The binder covered a mostly helical surface of bacterial 2-iminobutanoate/2-iminopropanoate deaminase, where nonpolar side chains lay among acidic and basic ones beside a short stretch of loop.

Target sequence: MQTIFTEHAPKPAGHYSQGIVSGGFVYVAGQLPIDPVTGSIPDGIADQAARALKNVQAILEAGGSSVAGLVSVQLFITSVELWPEINRVYAAFMGEHRPARTVVPVGPLHHGVLIEINAVAEVGAPVGEG

The binder was an antibody Fv, with heavy and light variable domains.

Starting design: VH: QITLKESGPTLVKPTQTLTLTCTFSGFSLDLIFSALSWIRQPPGKALEWLASIDEDDKKYYNPSLKSRLTVTKDTSKNQVVLTMTNMDPVDTATYYCARGMVNVLDYWGQGTLVTVSS VL: DIQMTQSPSSLSTSVGDRVTITCRASQDISNKLAWYQQKPGKAPKLLIYDATNLKSGVASRFSGSGSGTDFTFTISSLQPEDVATYFCQQYSGGLWTFGQGTKLEIK

Structure prediction before any mutation:
Amino acid sequence: MQTIFTEHAPKPAGHYSQGIVSGGFVYVAGQLPIDPVTGSIPDGIADQAARALKNVQAILEAGGSSVAGLVSVQLFITSVELWPEINRVYAAFMGEHRPARTVVPVGPLHHGVLIEINAVAEVGAPVGEG
Amino acid sequence: QITLKESGPTLVKPTQTLTLTCTFSGFSLDLIFSALSWIRQPPGKALEWLASIDEDDKKYYNPSLKSRLTVTKDTSKNQVVLTMTNMDPVDTATYYCARGMVNVLDYWGQGTLVTVSS
Amino acid sequence: DIQMTQSPSSLSTSVGDRVTITCRASQDISNKLAWYQQKPGKAPKLLIYDATNLKSGVASRFSGSGSGTDFTFTISSLQPEDVATYFCQQYSGGLWTFGQGTKLEIK
Repeated sequence: MQTIFTEHAPKPAGHYSQGIVSGGFVYVAGQLPIDPVTGSIPDGIADQAARALKNVQAILEAGGSSVAGLVSVQLFITSVELWPEINRVYAAFMGEHRPARTVVPVGPLHHGVLIEINAVAEVGAPVGEG
Repeated sequence: QITLKESGPTLVKPTQTLTLTCTFSGFSLDLIFSALSWIRQPPGKALEWLASIDEDDKKYYNPSLKSRLTVTKDTSKNQVVLTMTNMDPVDTATYYCARGMVNVLDYWGQGTLVTVSS
Repeated sequence: DIQMTQSPSSLSTSVGDRVTITCRASQDISNKLAWYQQKPGKAPKLLIYDATNLKSGVASRFSGSGSGTDFTFTISSLQPEDVATYFCQQYSGGLWTFGQGTKLEIK
């Protein structure tokens, strides 16, 4: 079992790792749409979705995986009305890849963000496939 | 809050070069799938797309105007600049910048009227 | 390039009425169509994208339908604040084009 850390995703703000490599899989902690360099949160939901997905991707790559290796993705959103805009970004991000997916409407998220994403991926997926 | 604002001259003489600046906030053009576009609207006429620049600094131009257009960005200043050469009275229009995510123009500036007259 | 034919060019109707505006593309654009509202002296505002999806924060009386070449924009019950010009736009090809617009007025 190995912990993942990368400067290309937000630094953990508590008692958790960005991700864990174990048993041939990368487990990605819930990613908020926070810019790892500036700490800023985009105002628009499409921008937040893109930021959160980019943070997931950074952790996958640091763990020896890629977007093509995604097995399971969970998206936690603060309203079902946000889903069409989120899905537009999500579909563009995944391209031809179709991992298992769950979308869960939730109450307020930390920092007032509209979306949080966790994921599981297989180790060894090629970097740059997309 | 996502905002965009166009700035530049409001009166230009025929043959001169127009330079417009779009200053934006609330989003980053370095984020994937984001782009900024320039669109104009001549008085009483349909909107016309001019140019776009994406997160990878790839530039797209309306083919009928491509020889006259240049779009550049400065992400450190949150600015995108449009240059249009050899202005003519038919280029009199309101010029807008707009932000796109995955090709959809979801936020627009208020626009700036540019009049081309001797 | 892809031409967008919008009809009617103008429409005058009463508060509470159902409004229907159409756009026809000169070739198949799948669902790559947006609808905009432009009030006098203001920038266009995105209402609908990908033919049927309502932009967040837009009133539920607005809707869109269609795919391929024939598209419809509907206001289910016209309100006084809906006086505007409405445009369609396609983004299927490398050259984005707009409809000529429909000017909507209250009788």

Residues are numbered sequentially along each chain, not by an antibody scheme. Nothing was measured: all structures were computed, and each swap's effect was inferred from the predicted interface.

## Step 1: Heavy Leu31 and Met101

Heavy Leu31→Met with heavy Met101→Phe was predicted to leave binding about the same. Leu31, in CDR-H1, had rested against target Asp47, Ala50 and Arg51, and methionine lost the Asp47 contact. In CDR-H3, Phe101 still met target Ala46 and Asp47 and added Ala50, but lacked Met101's backbone hydrogen bond to target Arg88. Gains and losses may have cancelled, and the starting design remained the running best.

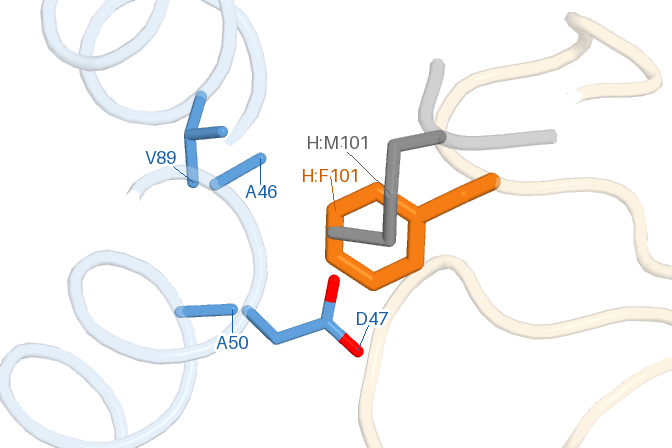
Heavy Met101→Phe near target Ala46, Asp47, Ala50 and Val89, with the old side chain gray, the new one orange and target residues blue. Each close-up shows one of several predicted models, with close polar atoms joined by dashes; the description keeps to bonds found in a majority of the models.

## Step 2: Heavy Asp56 and Met101

Heavy Asp56→Lys and heavy Met101→Ile were together predicted to strengthen binding, and both were carried forward. The branched isoleucine preserved the packing against target Ala46 and Asp47 and the backbone hydrogen bond to Arg88. In CDR-H2, Lys56 grazed target Glu129, where aspartate had made no lasting contact. Elsewhere, heavy Asp30 gained a backbone hydrogen bond to target Lys54, heavy Asp106 approached the like-charged target Asp47, and heavy Phe33 left target Val89. Either swap could have supplied the benefit.

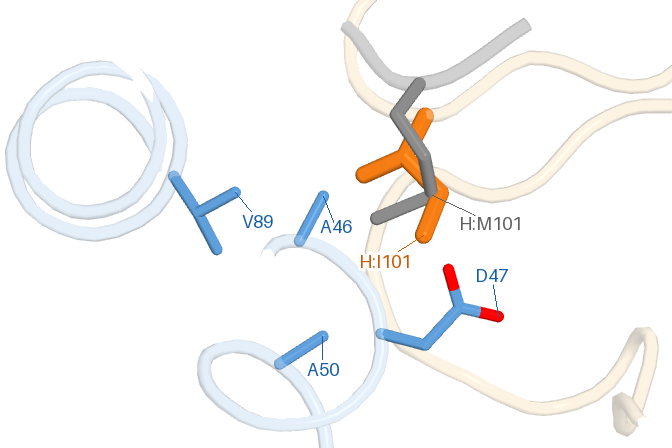
Heavy Met101→Ile beside target Ala46, Asp47, Ala50 and Val89.

## Step 3: Heavy Glu55 and light Leu95

Predicted binding was essentially unchanged by heavy Glu55→Tyr with light Leu95→Arg. Neither position engaged the target steadily before or after, which may explain why their charge mattered little. Heavy Asp30 lost its hydrogen bond to target Lys54. Neither swap was kept.

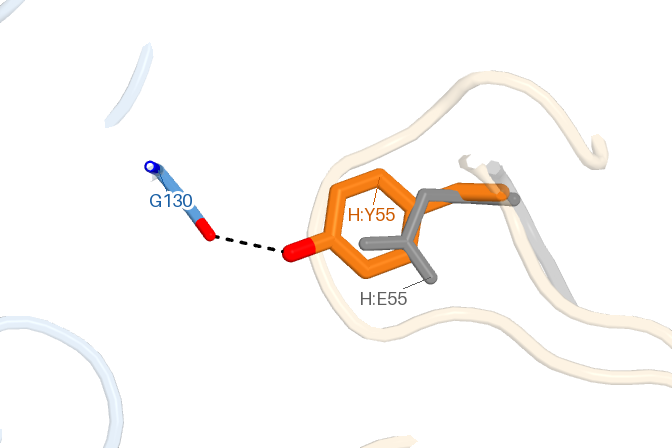
Heavy Glu55→Tyr with target Gly130.

## Step 4: Swaps across three loops

The combination of heavy Ala35→Ser, Glu55→Tyr and Tyr60→Leu with light Ser92→Leu was predicted to strengthen binding and became the running best. None of these residues, old or new, held a steady target contact. Heavy Phe33 regained target Val89, while heavy Ile32 left target Phe93 and heavy Asp30 lost its bond to target Lys54. An indirect effect on loop shape was plausible, but the contacts did not explain the gain or single out a swap.

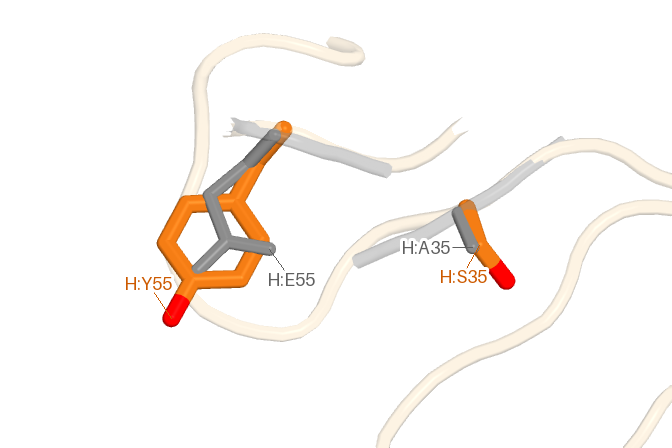
Heavy Glu55→Tyr and Ala35→Ser, with no target residue near enough to draw.

## Step 5: Heavy Leu31 and Ile32

Heavy Leu31→Phe with heavy Ile32→Val was predicted to weaken binding greatly, and the pair was dropped. Leu31 had lain against target Asp47, Ala50 and Arg51, and Ile32 against Ala50. The variant could not be placed reliably, so its contacts were unknown. A rigid ring may have fitted poorly where leucine, and earlier methionine, had been accommodated, though shortening Ile32 could also have mattered.

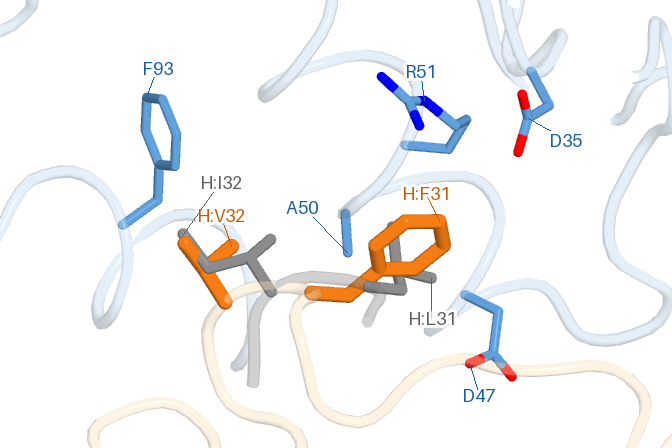
Heavy Leu31→Phe and Ile32→Val near target Asp47, Ala50, Arg51 and Phe93.

## Step 6: Heavy Asp30 and light Lys55

Heavy Asp30→Thr and light Lys55→Glu were predicted to weaken binding sharply. Lys55, in CDR-L2, had formed a salt bridge with target Glu85, and the swap put two negative charges side by side instead. Heavy position 30 had no stable contact in either form, so repulsion in place of attraction was the likelier cause, although it was not tested alone. The running best stood.

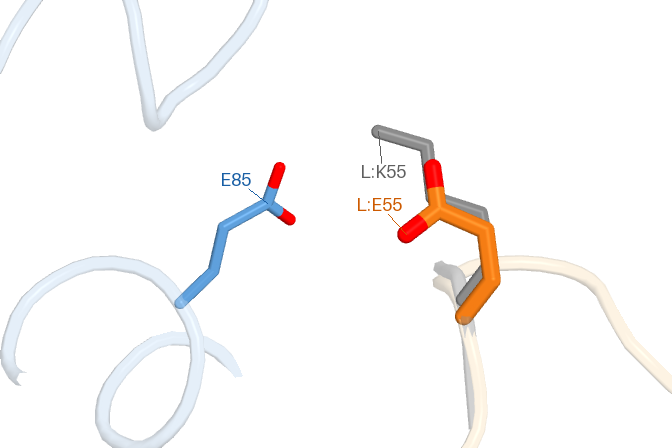
Light Lys55→Glu opposite target Glu85.

## Step 7: Heavy Ile32 and light Asn53

With heavy Ile32→Gly and light Asn53→Gln, binding was predicted to weaken severely. Ile32 had leaned on target Ala50, while Asn53 had only brushed target Pro84. No dependable binding geometry emerged for the variant. Glycine removes a nonpolar side chain and frees the backbone, which might have unsettled CDR-H1, but the glutamine's share was unknown. Both swaps were discarded.

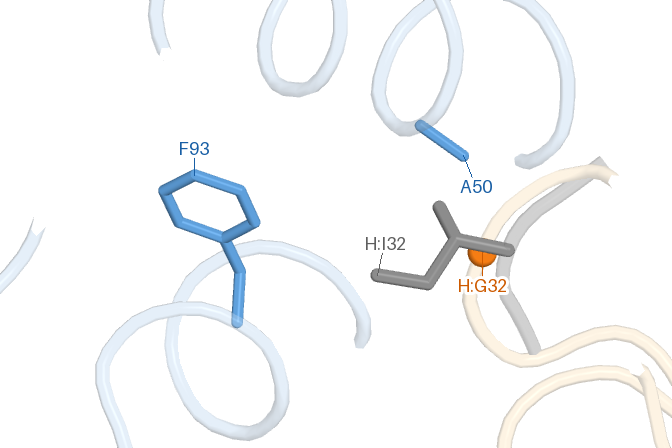
Heavy Ile32→Gly near target Ala50 and Phe93.

## Step 8: Heavy Leu31 and Val104

Pairing heavy Leu31→Phe with heavy Val104→Ser was predicted to weaken binding by a wide margin, and neither was retained. Leu31 had covered target Asp47, Ala50 and Arg51, and Val104 had rested on target Arg88, but the new complex was too uncertain to read. Small, polar serine is probably a poorer partner for arginine's hydrocarbon stem. Heavy Phe31 had now featured in two large losses, though never alone.

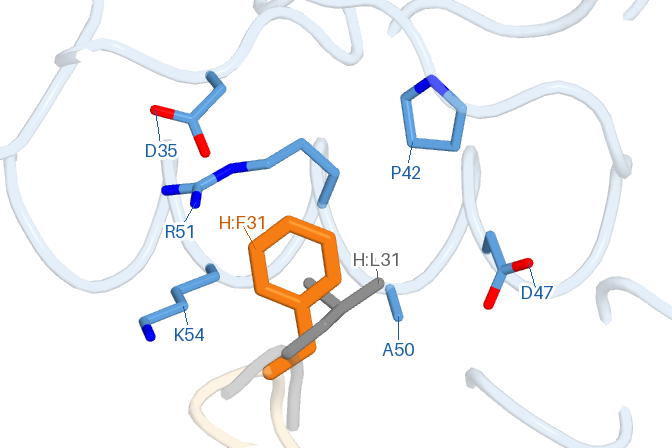
Heavy Leu31→Phe among target Pro42, Asp47, Ala50, Arg51 and Lys54.

## Step 9: Light Asp50

On its own, light Asp50→Trp was predicted to weaken binding drastically, so aspartate stayed. In the running best it had only just reached target Arg88, although the two had shared a salt bridge at the start. The tryptophan variant had no trustworthy placement. Added bulk, the loss of a negative charge near the arginine, or both could have been responsible.

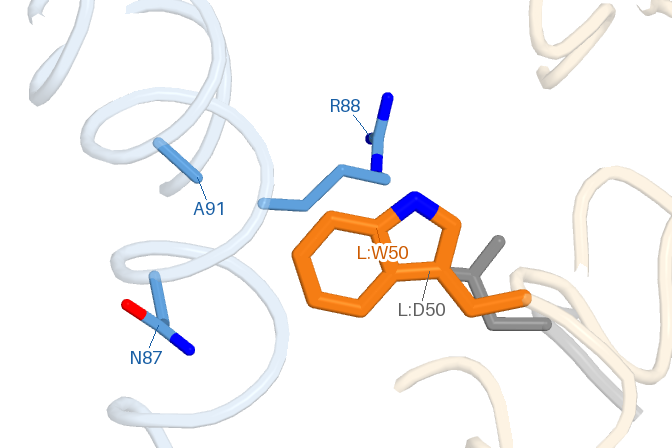
Light Asp50→Trp beside target Asn87, Arg88 and Ala91.

## Step 10: Heavy Gly100

Heavy Gly100→Ala was predicted to strengthen binding and joined the running best. Neither residue contacted the target steadily, and heavy Val102 stopped packing against target Arg88, so the contacts offered no explanation. Because alanine restricts the backbone more than glycine does, it may have steadied CDR-H3.

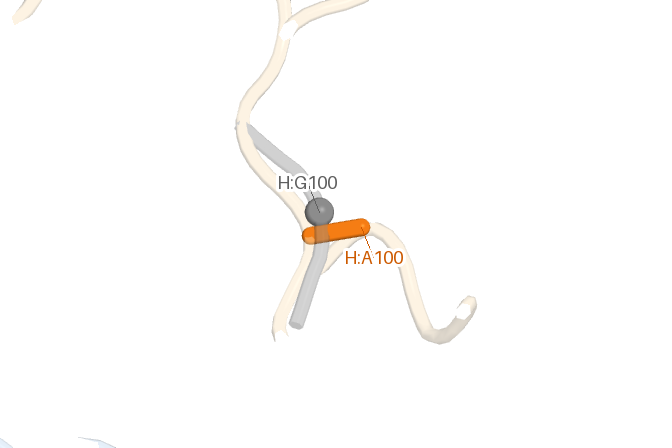
Heavy Gly100→Ala, with no target residue within drawing range.

## Step 11: Heavy Phe33 and Lys56

Together, heavy Phe33→Met and Lys56→Arg were predicted to weaken binding and were set aside. Methionine kept the ring's contacts with target Val89, Ala92 and Phe93 and added Ala50, while heavy Ile32 gained target Lys54 and Phe93. Heavy Arg56 lost the faint contact with target Glu129. Wider contact thus brought no advantage. A flat ring may have suited this nonpolar patch better, but the swaps were not separated.

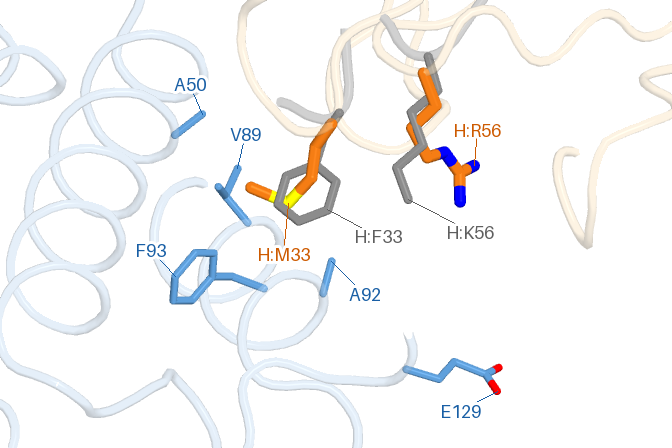
Heavy Phe33→Met and Lys56→Arg with target Ala50, Val89, Ala92, Phe93 and Glu129.

## Step 12: Heavy Phe27 and light Trp96

Heavy Phe27→Met plus light Trp96→Tyr was predicted to strengthen binding, and both were adopted. Heavy position 27 skimmed target Asp47 before and after, and light position 96 had no consistent target partner. Heavy Asp106 no longer sat close to target Asp47, perhaps easing repulsion, although it lay near target Glu85 in the resulting design.

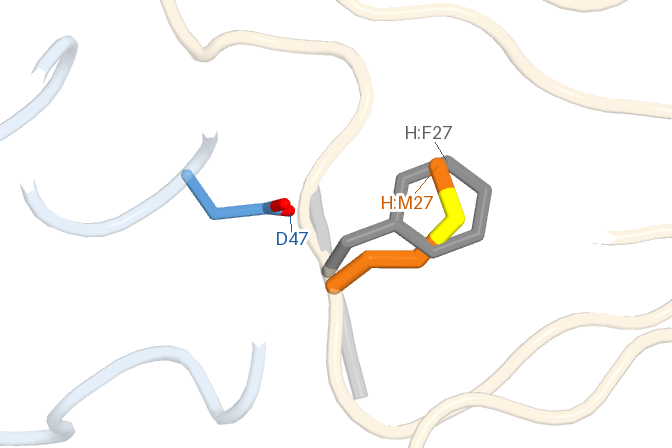
Heavy Phe27→Met next to target Asp47.

## Step 13: Swaps in CDR-H1, CDR-H3 and CDR-L2

Heavy Leu31→Trp, Ile32→Gln and Val104→Trp, combined with light Asn53→Ile, were predicted to weaken binding greatly. The old heavy residues had packed against target Asp47, Ala50, Arg51 and Arg88, and light Asn53 had grazed target Pro84. The variant's position could not be established. Two large rings may have crowded sites suited to aliphatic side chains, but no swap could be blamed individually, and none was kept.

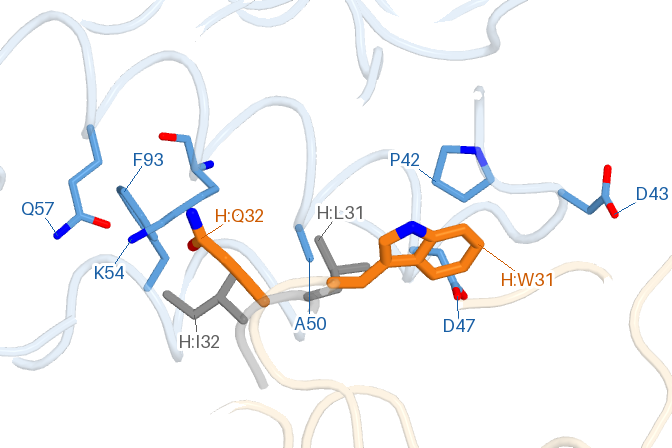
Heavy Ile32→Gln and Leu31→Trp, overlaid on the earlier design's pose, near target Asp47, Ala50, Lys54 and Phe93.

## Step 14: Light Asp50 and Asn53

Light Asp50→Tyr with light Asn53→Val was predicted to weaken binding, leaving the running best unchanged. Tyrosine settled against target Arg88, which aspartate had scarcely reached, but heavy Val102 lost its backbone hydrogen bond to that arginine. Light Val53, like asparagine, only brushed target Pro84. As with tryptophan, an aromatic ring seemed a poor substitute for the small acid.

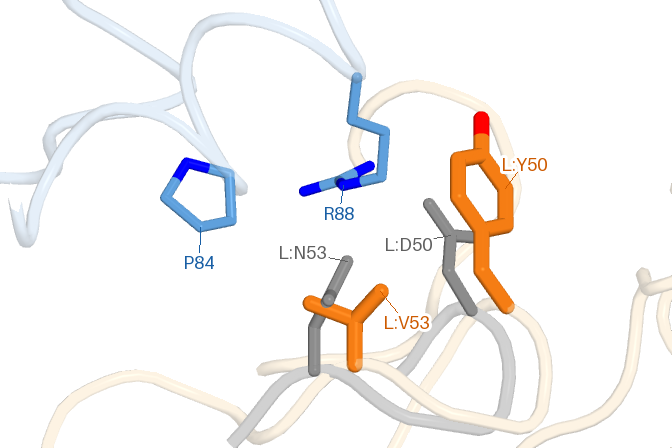
Light Asp50→Tyr and Asn53→Val beside target Pro84 and Arg88.

## What the predictions favored

The best design came from step 12 and was predicted to bind far more strongly than the start. It carried heavy Phe27→Met, Ala35→Ser, Glu55→Tyr, Asp56→Lys, Tyr60→Leu, Gly100→Ala and Met101→Ile, with light Ser92→Leu and Trp96→Tyr.

Final design: VH: QITLKESGPTLVKPTQTLTLTCTFSGMSLDLIFSSLSWIRQPPGKALEWLASIDYKDKKLYNPSLKSRLTVTKDTSKNQVVLTMTNMDPVDTATYYCARAIVNVLDYWGQGTLVTVSS VL: DIQMTQSPSSLSTSVGDRVTITCRASQDISNKLAWYQQKPGKAPKLLIYDATNLKSGVASRFSGSGSGTDFTFTISSLQPEDVATYFCQQYLGGLYTFGQGTKLEIK

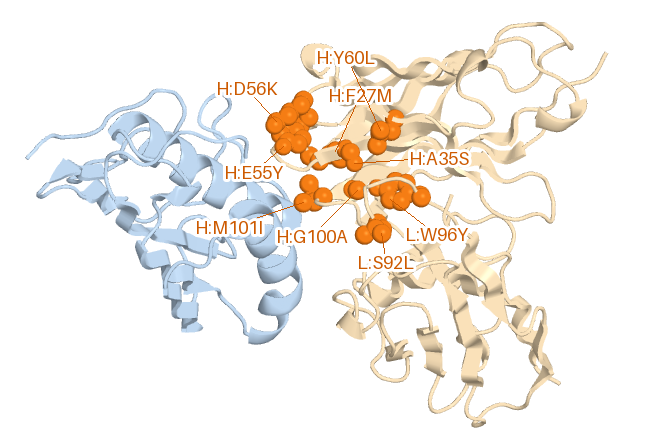
The final complex, with the target pale blue, the binder pale orange and side chains that differ from the start as orange spheres.

The predictions favored aliphatic residues at heavy 31, 32 and 101 over the target helix bearing Ala46, Asp47 and Ala50, with heavy Arg99 bridging to target Asp47. Heavy Phe33 and Val102 covered the nonpolar patch around target Val89 and Ala92. Target Arg88 took backbone hydrogen bonds from heavy 101 and 102 and packing from heavy Val104 and light Tyr49, while target Glu85 paired with the positive light Lys55.

The changes to avoid were aromatic rings at light 50 and, judging from combined swaps, an acid at light 55, large rings at heavy 31, and replacing heavy Ile32, Phe33 or Val104. Predicted gains came with this core preserved and mostly involved positions with little direct contact, most clearly alanine at heavy 100.